# Fitting a nanobody to the helices and strands of an ABM domain protein

The site on this ABM domain-containing protein posed a problem of mixed chemistry. Its helices set nonpolar side chains among histidines, acids and arginines, with hydrophobic strand residues alongside. A binder had to cover the greasy parts without stranding a charge. Every structure and binding effect described here was computed, and none was measured.

Target: MSQPYGFILHAKTRPEKAEAFEALFRAYVEPSRREDGCIEYHMLRDHADPTLFIFYEIWQSKAHLDVHSALPHMRAFHEQRMAFLERDFEIRLIDMLSPSSASR

Starting nanobody: EVQLVESGGGLVRAGGSLRLSCAASLRSLEPSSYILGWFRQDPGKEREFVAAINSDGTVKSYPDSVKGRFTISKDNARNAVYLQMNNLKPEDTAVYYCAVIVFGLEVFRLPIYWGQGTQVTVSS

A model of the two together, with the target as the first chain:
Amino acid sequence: MSQPYGFILHAKTRPEKAEAFEALFRAYVEPSRREDGCIEYHMLRDHADPTLFIFYEIWQSKAHLDVHSALPHMRAFHEQRMAFLERDFEIRLIDMLSPSSASR
Amino acid sequence: EVQLVESGGGLVRAGGSLRLSCAASLRSLEPSSYILGWFRQDPGKEREFVAAINSDGTVKSYPDSVKGRFTISKDNARNAVYLQMNNLKPEDTAVYYCAVIVFGLEVFRLPIYWGQGTQVTVSS
């Protein structure tokens, strides 16, 4: 029985790239949510810092995340990421302690 | 060395079925270090994701355009990956490529290796 795999990812963009970064990644949200094993997928922005984006993701298992990471749009994002980022991603692994509150 | 050889393409009428095969030589890769997949390409367009499967076959992924019609599978004993395509439509016409995506030392850079491709043509 696989265990959920979750994380909070911080993407600190260069100021001049923040709008382009947002435009690029808004297109990935709905496709990612429709993937098998996607439990949570949220693209967020820090309230006070408009250049700091936050991704909150929970996947049914690490294997589901691995397949997601290998998809073409995710590979393209990963290859381009440093063109937009001030520094590489900061990732904090998390446990899902309560079920999703979202209606499906 | 990674080698991928596709076969099974051809001409089929709309509504028909085809099964693509990929002979995959992956002996230099750790089992948990790769994802196998199928992609397709129309002339002048970028390759489109069609199906993916992890190395032990327990996780599969498909885009909405083929969900319910296409099934990826693998046979580890034969080192083969298959794509069963049912209820084919003219828009499924493309060159189909087998691929392996390797998780390397760089967490966010995943090298991809391609086969030569096999043509699938769906006539109305």

Numbering runs sequentially along each chain, without an antibody scheme. In the starting model, the binder's framework residues Phe39 and Phe49 met target Pro72, while Ile35 in CDR1 and Val59 in CDR2 shared target Val67. CDR3 stretched from target Asp66 past Arg75 to Phe89. Each variant carried replacements in the binder and was compared with the incumbent, the best design up to that point.

## F108Y and I112D

F108Y with I112D, both in CDR3, was predicted to destabilize the complex. Binder Phe108 had rested against target His78, Arg81 and Phe89, and Ile112 against Arg75. An aspartate might have paired with that arginine, but it also offered less nonpolar surface. No reliable pose emerged, so neither replacement could be singled out.

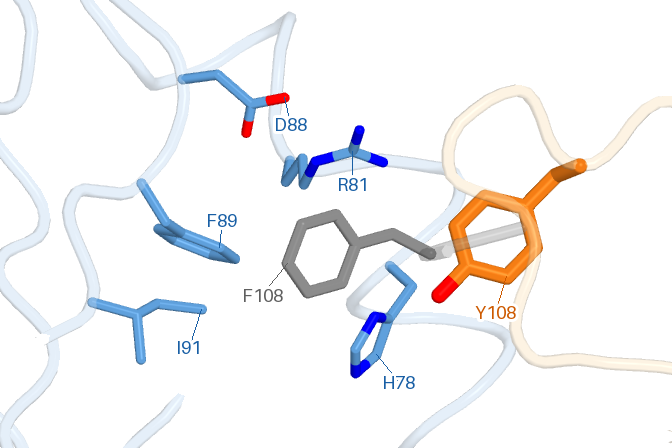
F108Y laid onto the earlier pose near target His78, Arg81 and Phe89, with the old side chain gray, the new one orange and target residues blue. Dashes in these pictures mark polar contacts in a single prediction; some don't hold up in repeat predictions, and the text doesn't count them.

## N54S and P111M

The prediction for N54S in CDR2 and P111M in CDR3 was a more stable complex, and both were carried forward. Binder Asn54 had grazed target Ala63 and Val67, whereas serine grazed only Ala63. Met111 lost proline's faint touch on target Arg75.

The gains lay elsewhere: binder Ala52 and Ser61 settled against target Val67, and Val107 reached Ile91, although binder Ile35, Lys67 and Ile101 each lost a contact. A smaller residue in CDR2 or a freer CDR3 backbone may have allowed this adjustment.

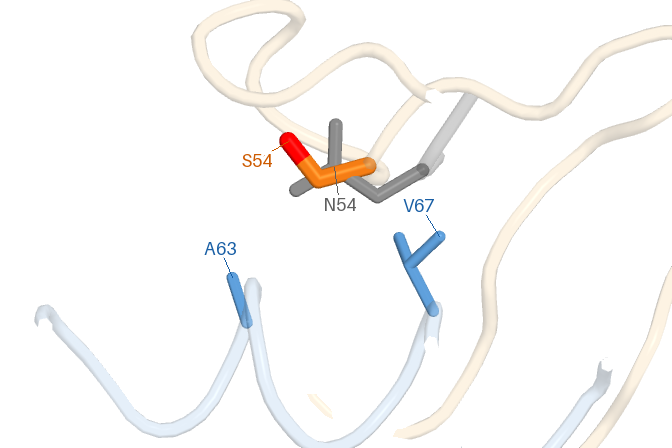
N54S beside target Ala63 and Val67.

## V107P and F108Y

Combining V107P and F108Y in CDR3 destabilized the predicted complex. Binder Val107 had covered target Ile91, and Phe108 had nestled among Leu9, Ser69, Met74, His78 and Phe89. Stiffening the loop while adding a hydroxyl in these largely nonpolar surroundings may have been costly, but the model was too uncertain to show it.

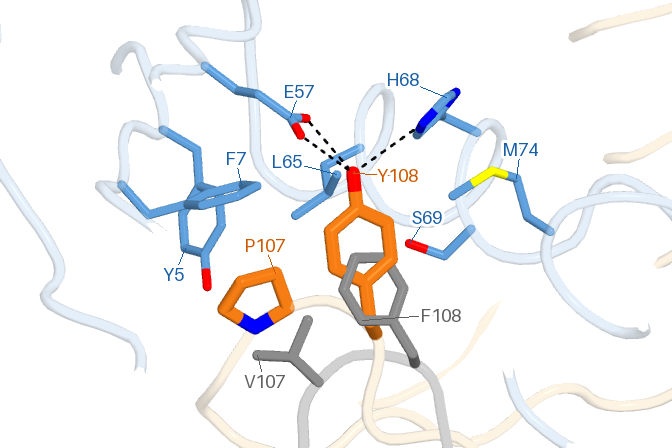
V107P and F108Y with target Tyr5, Phe7, Leu65, Ser69 and Met74.

## S54L and V59R

S54L and V59R, both in CDR2, were predicted to destabilize the complex severely. Binder Ser54 had skimmed target Ala63, and Val59 had lain against Ala63 and His64. No dependable pose remained. Both new side chains were larger, so crowding against the helix was a plausible cause.

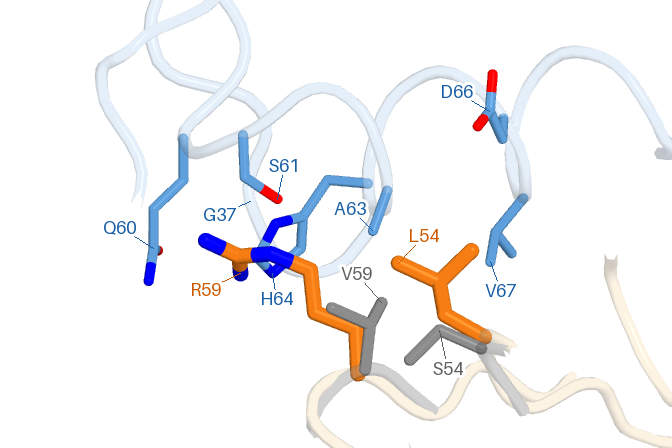
S54L and V59R laid onto the earlier pose near target Ala63, His64 and Val67.

## I35V and F108Y

I35V in CDR1 together with F108Y in CDR3 was predicted to stabilize the complex, and this variant became the incumbent. The pose shifted. Binder Val35, one carbon smaller than isoleucine, kept target Asp66 and Val67 and added Ala70. Tyr108 moved from Leu9, Ser69 and Met74 toward Arg81 and Ile91, retaining Phe89 and a backbone hydrogen bond with His78.

Binder Ser54, Val59 and Leu110 gained packing, while Ala52 and Ser61 lost theirs and the salt bridge from binder Asp64 to target Arg34 broke. Since F108Y had also appeared in two losing variants, its effect seemed to depend on the accompanying replacement.

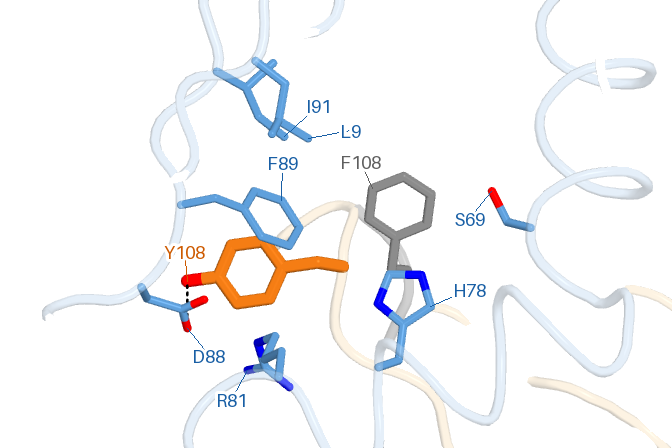
F108Y among target Leu9, Ser69, His78, Arg81, Phe89 and Ile91.

## S32T and V59S

With S32T in CDR1 and V59S in CDR2, predicted stability fell. Thr32 lost serine's marginal contact with target Lys62 and Asp66. Binder Ser59 still met target His64 and Val67 but no longer Ala63. Binder Ser33 gained a hydrogen bond to target Asp66, and Arg109 moved away from the like charge of target Arg81, yet these apparently did not offset the loss of valine's nonpolar cover.

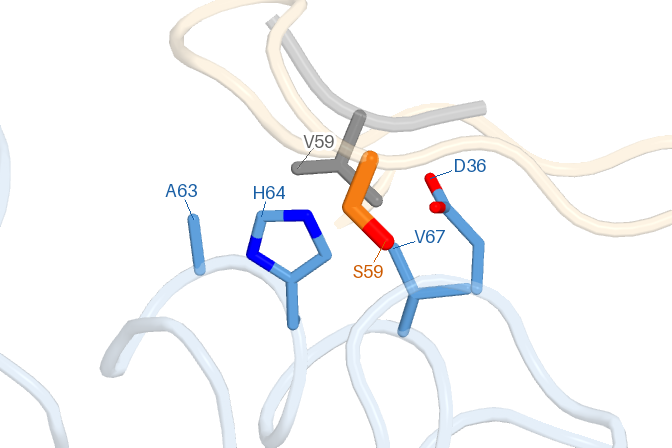
V59S near target Ala63, His64 and Val67.

## Y108F and I112E

Y108F and I112E in CDR3 left predicted stability about the same, so the incumbent stayed. Phe108 kept target Phe89 and Ile91, added Asp88, and made its backbone hydrogen bond with Arg81 instead of His78. Glu112 traded packing on target Arg75 for a salt bridge with it. Tyrosine's hydroxyl looked dispensable, and the ion pair may only have repaid the cost of shedding water and losing isoleucine.

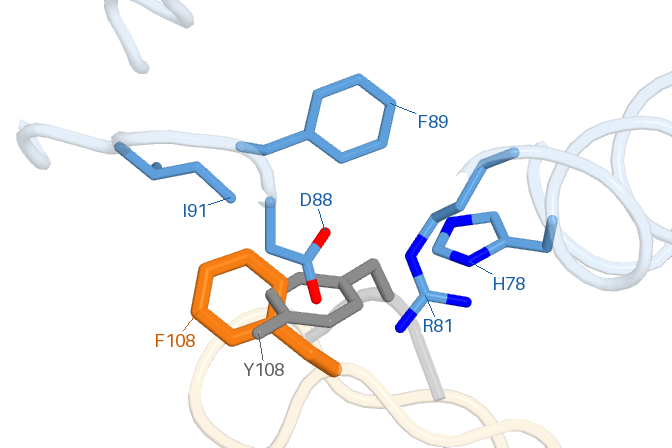
Y108F beside target His78, Arg81, Asp88, Phe89 and Ile91.

## V35I and L110P

A large predicted destabilization followed V35I in CDR1 and L110P in CDR3. Binder Val35 had contacted target Asp66, Val67 and Ala70, and Leu110 had spanned Arg75 and His78. The variant could not be placed with confidence. Isoleucine had been accommodated in earlier designs, which made proline, with its restricted backbone, the likelier cause.

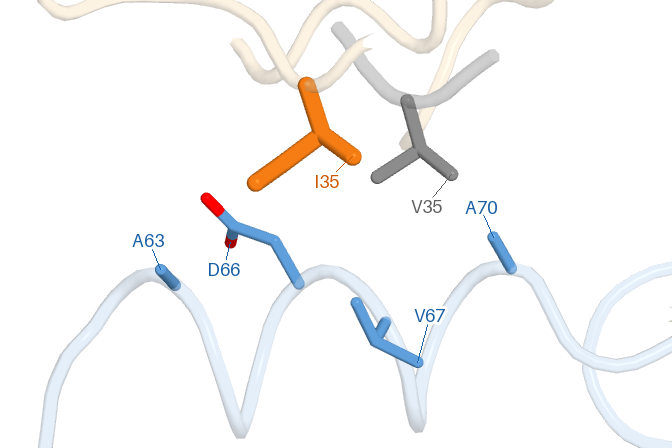
V35I near target Ala63, Asp66, Val67 and Ala70.

## V59D and S61D

The CDR2 pair V59D and S61D was predicted to destabilize the complex greatly. Binder Val59 had covered target Ala63, His64 and Val67, while Ser61 brushed Val67 and Leu71. No credible pose was found. Two carboxylates on this mostly nonpolar patch would probably have lost hydration with little in return.

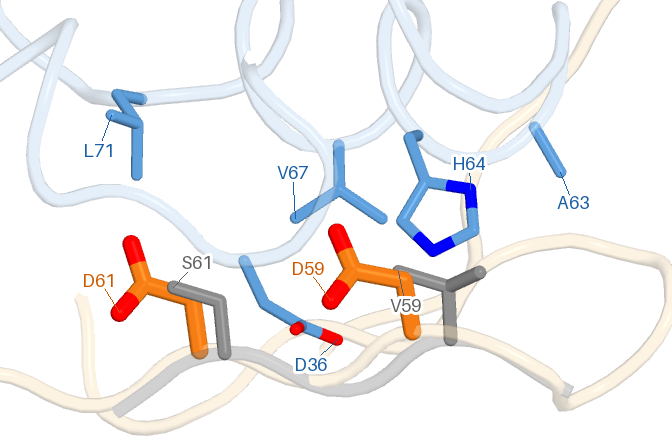
V59D and S61D near target Asp36, Ala63, His64, Val67 and Leu71.

## S54W and I112W

S54W in CDR2 and I112W in CDR3 made the predicted complex far less stable. Binder Ser54 had sat against target Ala63, and Ile112 against Arg75. Tryptophan can stack on arginine, but no trustworthy pose supported that here. As with leucine earlier, bulk at binder position 54 was a reasonable suspect, though it was never tested alone.

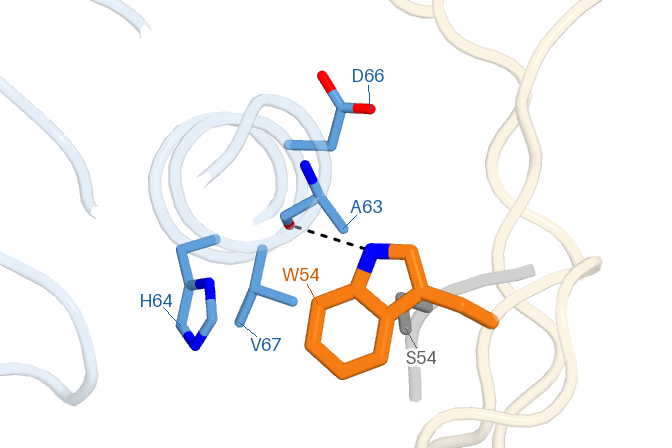
S54W near target Ala63, His64, Asp66 and Val67.

## Y108L and R109T

For Y108L and R109T in CDR3, the prediction was essentially unchanged, and neither was kept. Leu108 packed against target His78 and Phe89 but gave up Arg81 and Ile91. Thr109 removed a positive charge near target Arg81 and met His78 through packing and a backbone hydrogen bond. Less repulsion may have balanced the smaller hydrophobic footprint.

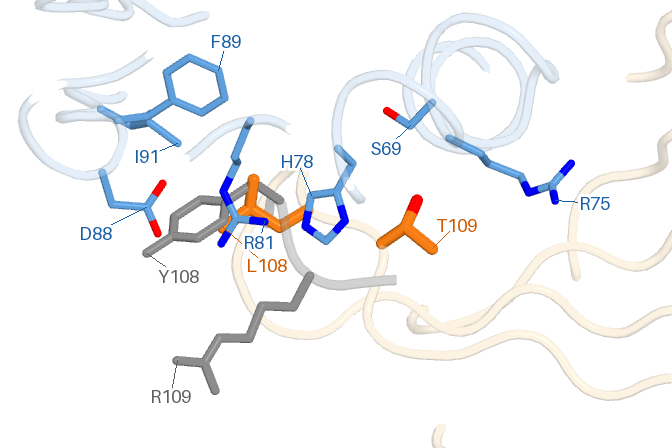
Y108L and R109T near target His78, Arg81, Phe89 and Ile91.

## K60T and L110G

K60T in CDR2 and L110G in CDR3 neither stabilized nor destabilized the predicted complex appreciably, leaving the incumbent in place. Binder position 60 had no steady contact either way. Glycine gave up leucine's packing on target Arg75 and His78. New contacts may have compensated: binder Ser33 hydrogen-bonded to target Asp66, Phe103 reached Ala70, and Val107 reached Leu65.

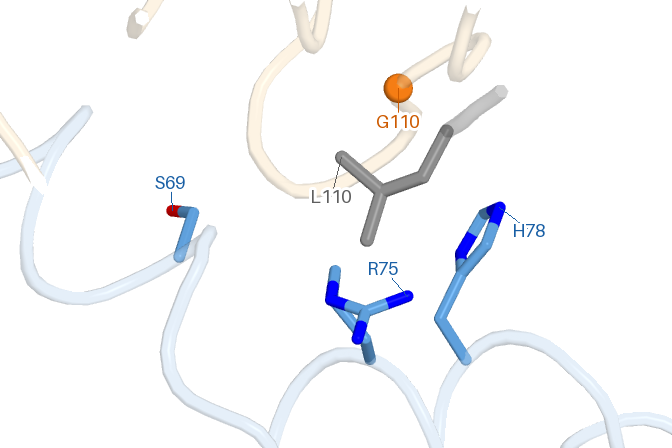
L110G beside target Ser69, Arg75 and His78.

## E106R and I112R

E106R and I112R, both in CDR3, were predicted to stabilize the complex and passed into a new incumbent. Binder Glu106 had made no steady contact, whereas Arg106 lay against target Leu93. Arg112 kept the packing on target Arg75 and formed a salt bridge with Glu79.

That placed two arginines close together, but framework Glu46 of the binder now paired with target Arg75, plausibly easing the repulsion. Binder Phe103 also moved from target Asp66 to Leu65 and Met74, better partners for an aromatic ring. Binder Val35 lost target Ala70, and Tyr108 lost its backbone bond with His78. The two replacements shared the credit.

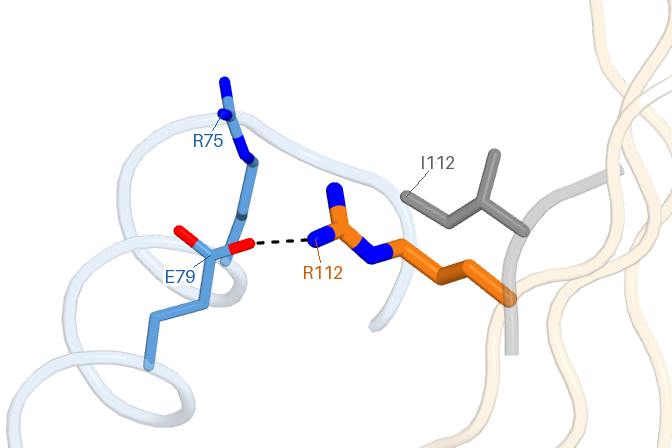
I112R with target Arg75 and Glu79.

## L105S and R112L

Introducing L105S and R112L into CDR3 sharply destabilized the predicted complex. Binder Leu105 had packed against target Phe7, Ile91 and Leu93, and serine held none of them. Leu112 only grazed target Arg75 and could not pair with Glu79. The pose shifted, Glu46 lost its salt bridge, and Phe103 returned to target Asp66. Removing a hydrophobic anchor and a charge network together probably explained the size of the loss.

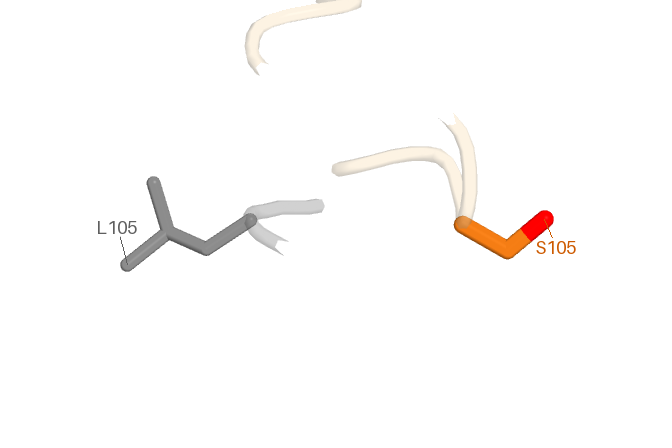
L105S, with the old binder laid onto the new pose and no target residue close enough to draw.

## V107P and L110G

V107P plus L110G in CDR3 was predicted to destabilize the complex. Pro107 reached target Tyr5, Phe7, Leu65 and Ile91, where valine had made no steady contact. Gly110 lost leucine's packing on target Met74 and His78, and its backbone hydrogen bond moved from His78 to Arg75. In the shifted pose, binder Glu46 lost target Arg75, and Phe103 left Leu65 and Met74. Proline's new packing apparently could not repay these losses.

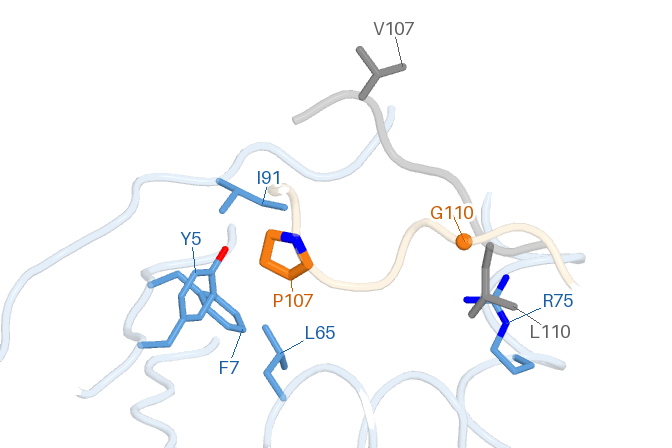
V107P and L110G, with the old binder laid onto the new pose, near target Tyr5, Phe7, Leu65, Arg75 and Ile91.

## P31G and V107P

Predicted stability barely moved with P31G in CDR1 and V107P in CDR3, and the incumbent remained. Neither position held a steady contact before or after. Binder Ser33 gained hydrogen bonds to target Lys62 and Asp66, and Arg106 gained one to the backbone of Ile91; the contacts did not explain why these brought no benefit. Proline at 107 thus seemed tolerable with Leu110 and Tyr108 in this setting.

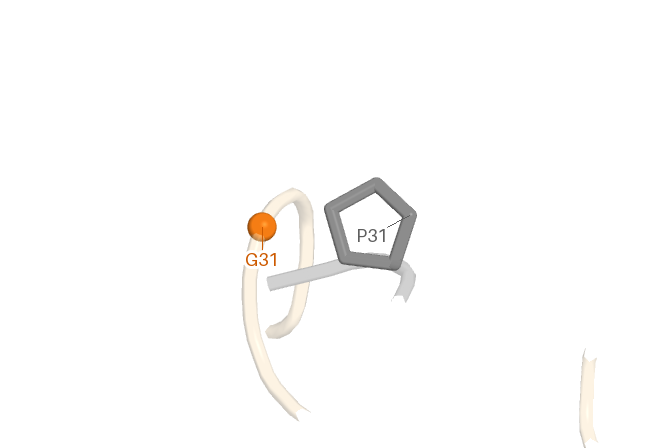
P31G, with the old binder laid onto the new pose and no target residue close enough to draw.

## What the predictions favored

The best design carried I35V, N54S, E106R, F108Y, P111M and I112R. It was predicted to form a far more stable complex than the starting nanobody, with a confidently modelled interface.

Final nanobody: EVQLVESGGGLVRAGGSLRLSCAASLRSLEPSSYVLGWFRQDPGKEREFVAAISSDGTVKSYPDSVKGRFTISKDNARNAVYLQMNNLKPEDTAVYYCAVIVFGLRVYRLMRYWGQGTQVTVSS

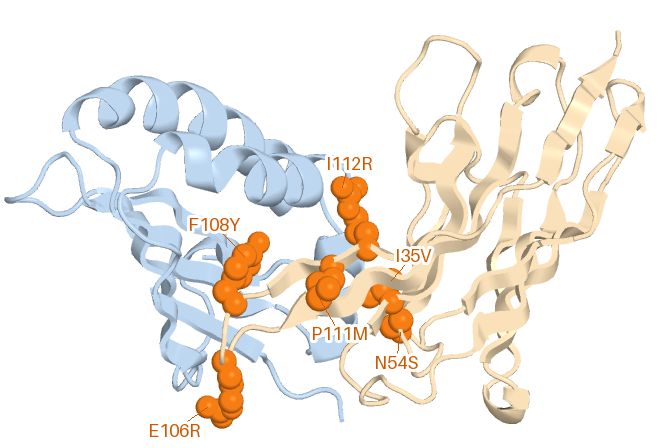
The whole final complex, with the target pale blue, the binder pale orange and side chains that differ from the start as orange spheres.

Because replacements came in pairs, preferences at single positions remained inferences. Along target Ala63 to Val67, the predictions favored compact binder side chains: serine at 54 and nonpolar valines at 35 and 59. Framework Phe49 covered target Leu71 and Pro72.

CDR3 supplied most of the hydrophobic contact, with Ile101 on target Ala70, Phe103 on Leu65 and Met74, and Leu105 on Phe7, Ile91 and Leu93, aided by Arg106. Binder position 108 suited a large hydrophobic or aromatic residue against target Phe89. Leu110 covered target Met74 and His78, although glycine was tolerated in one setting. Around target Arg75 and Glu79, the favored arrangement supplied a partner for each charge, binder Glu46 and Arg112.

The predictions argued against bulk at binder position 54, charged or polar residues at 59, acid at 61, proline at 110, and giving up Leu105 and Arg112 together.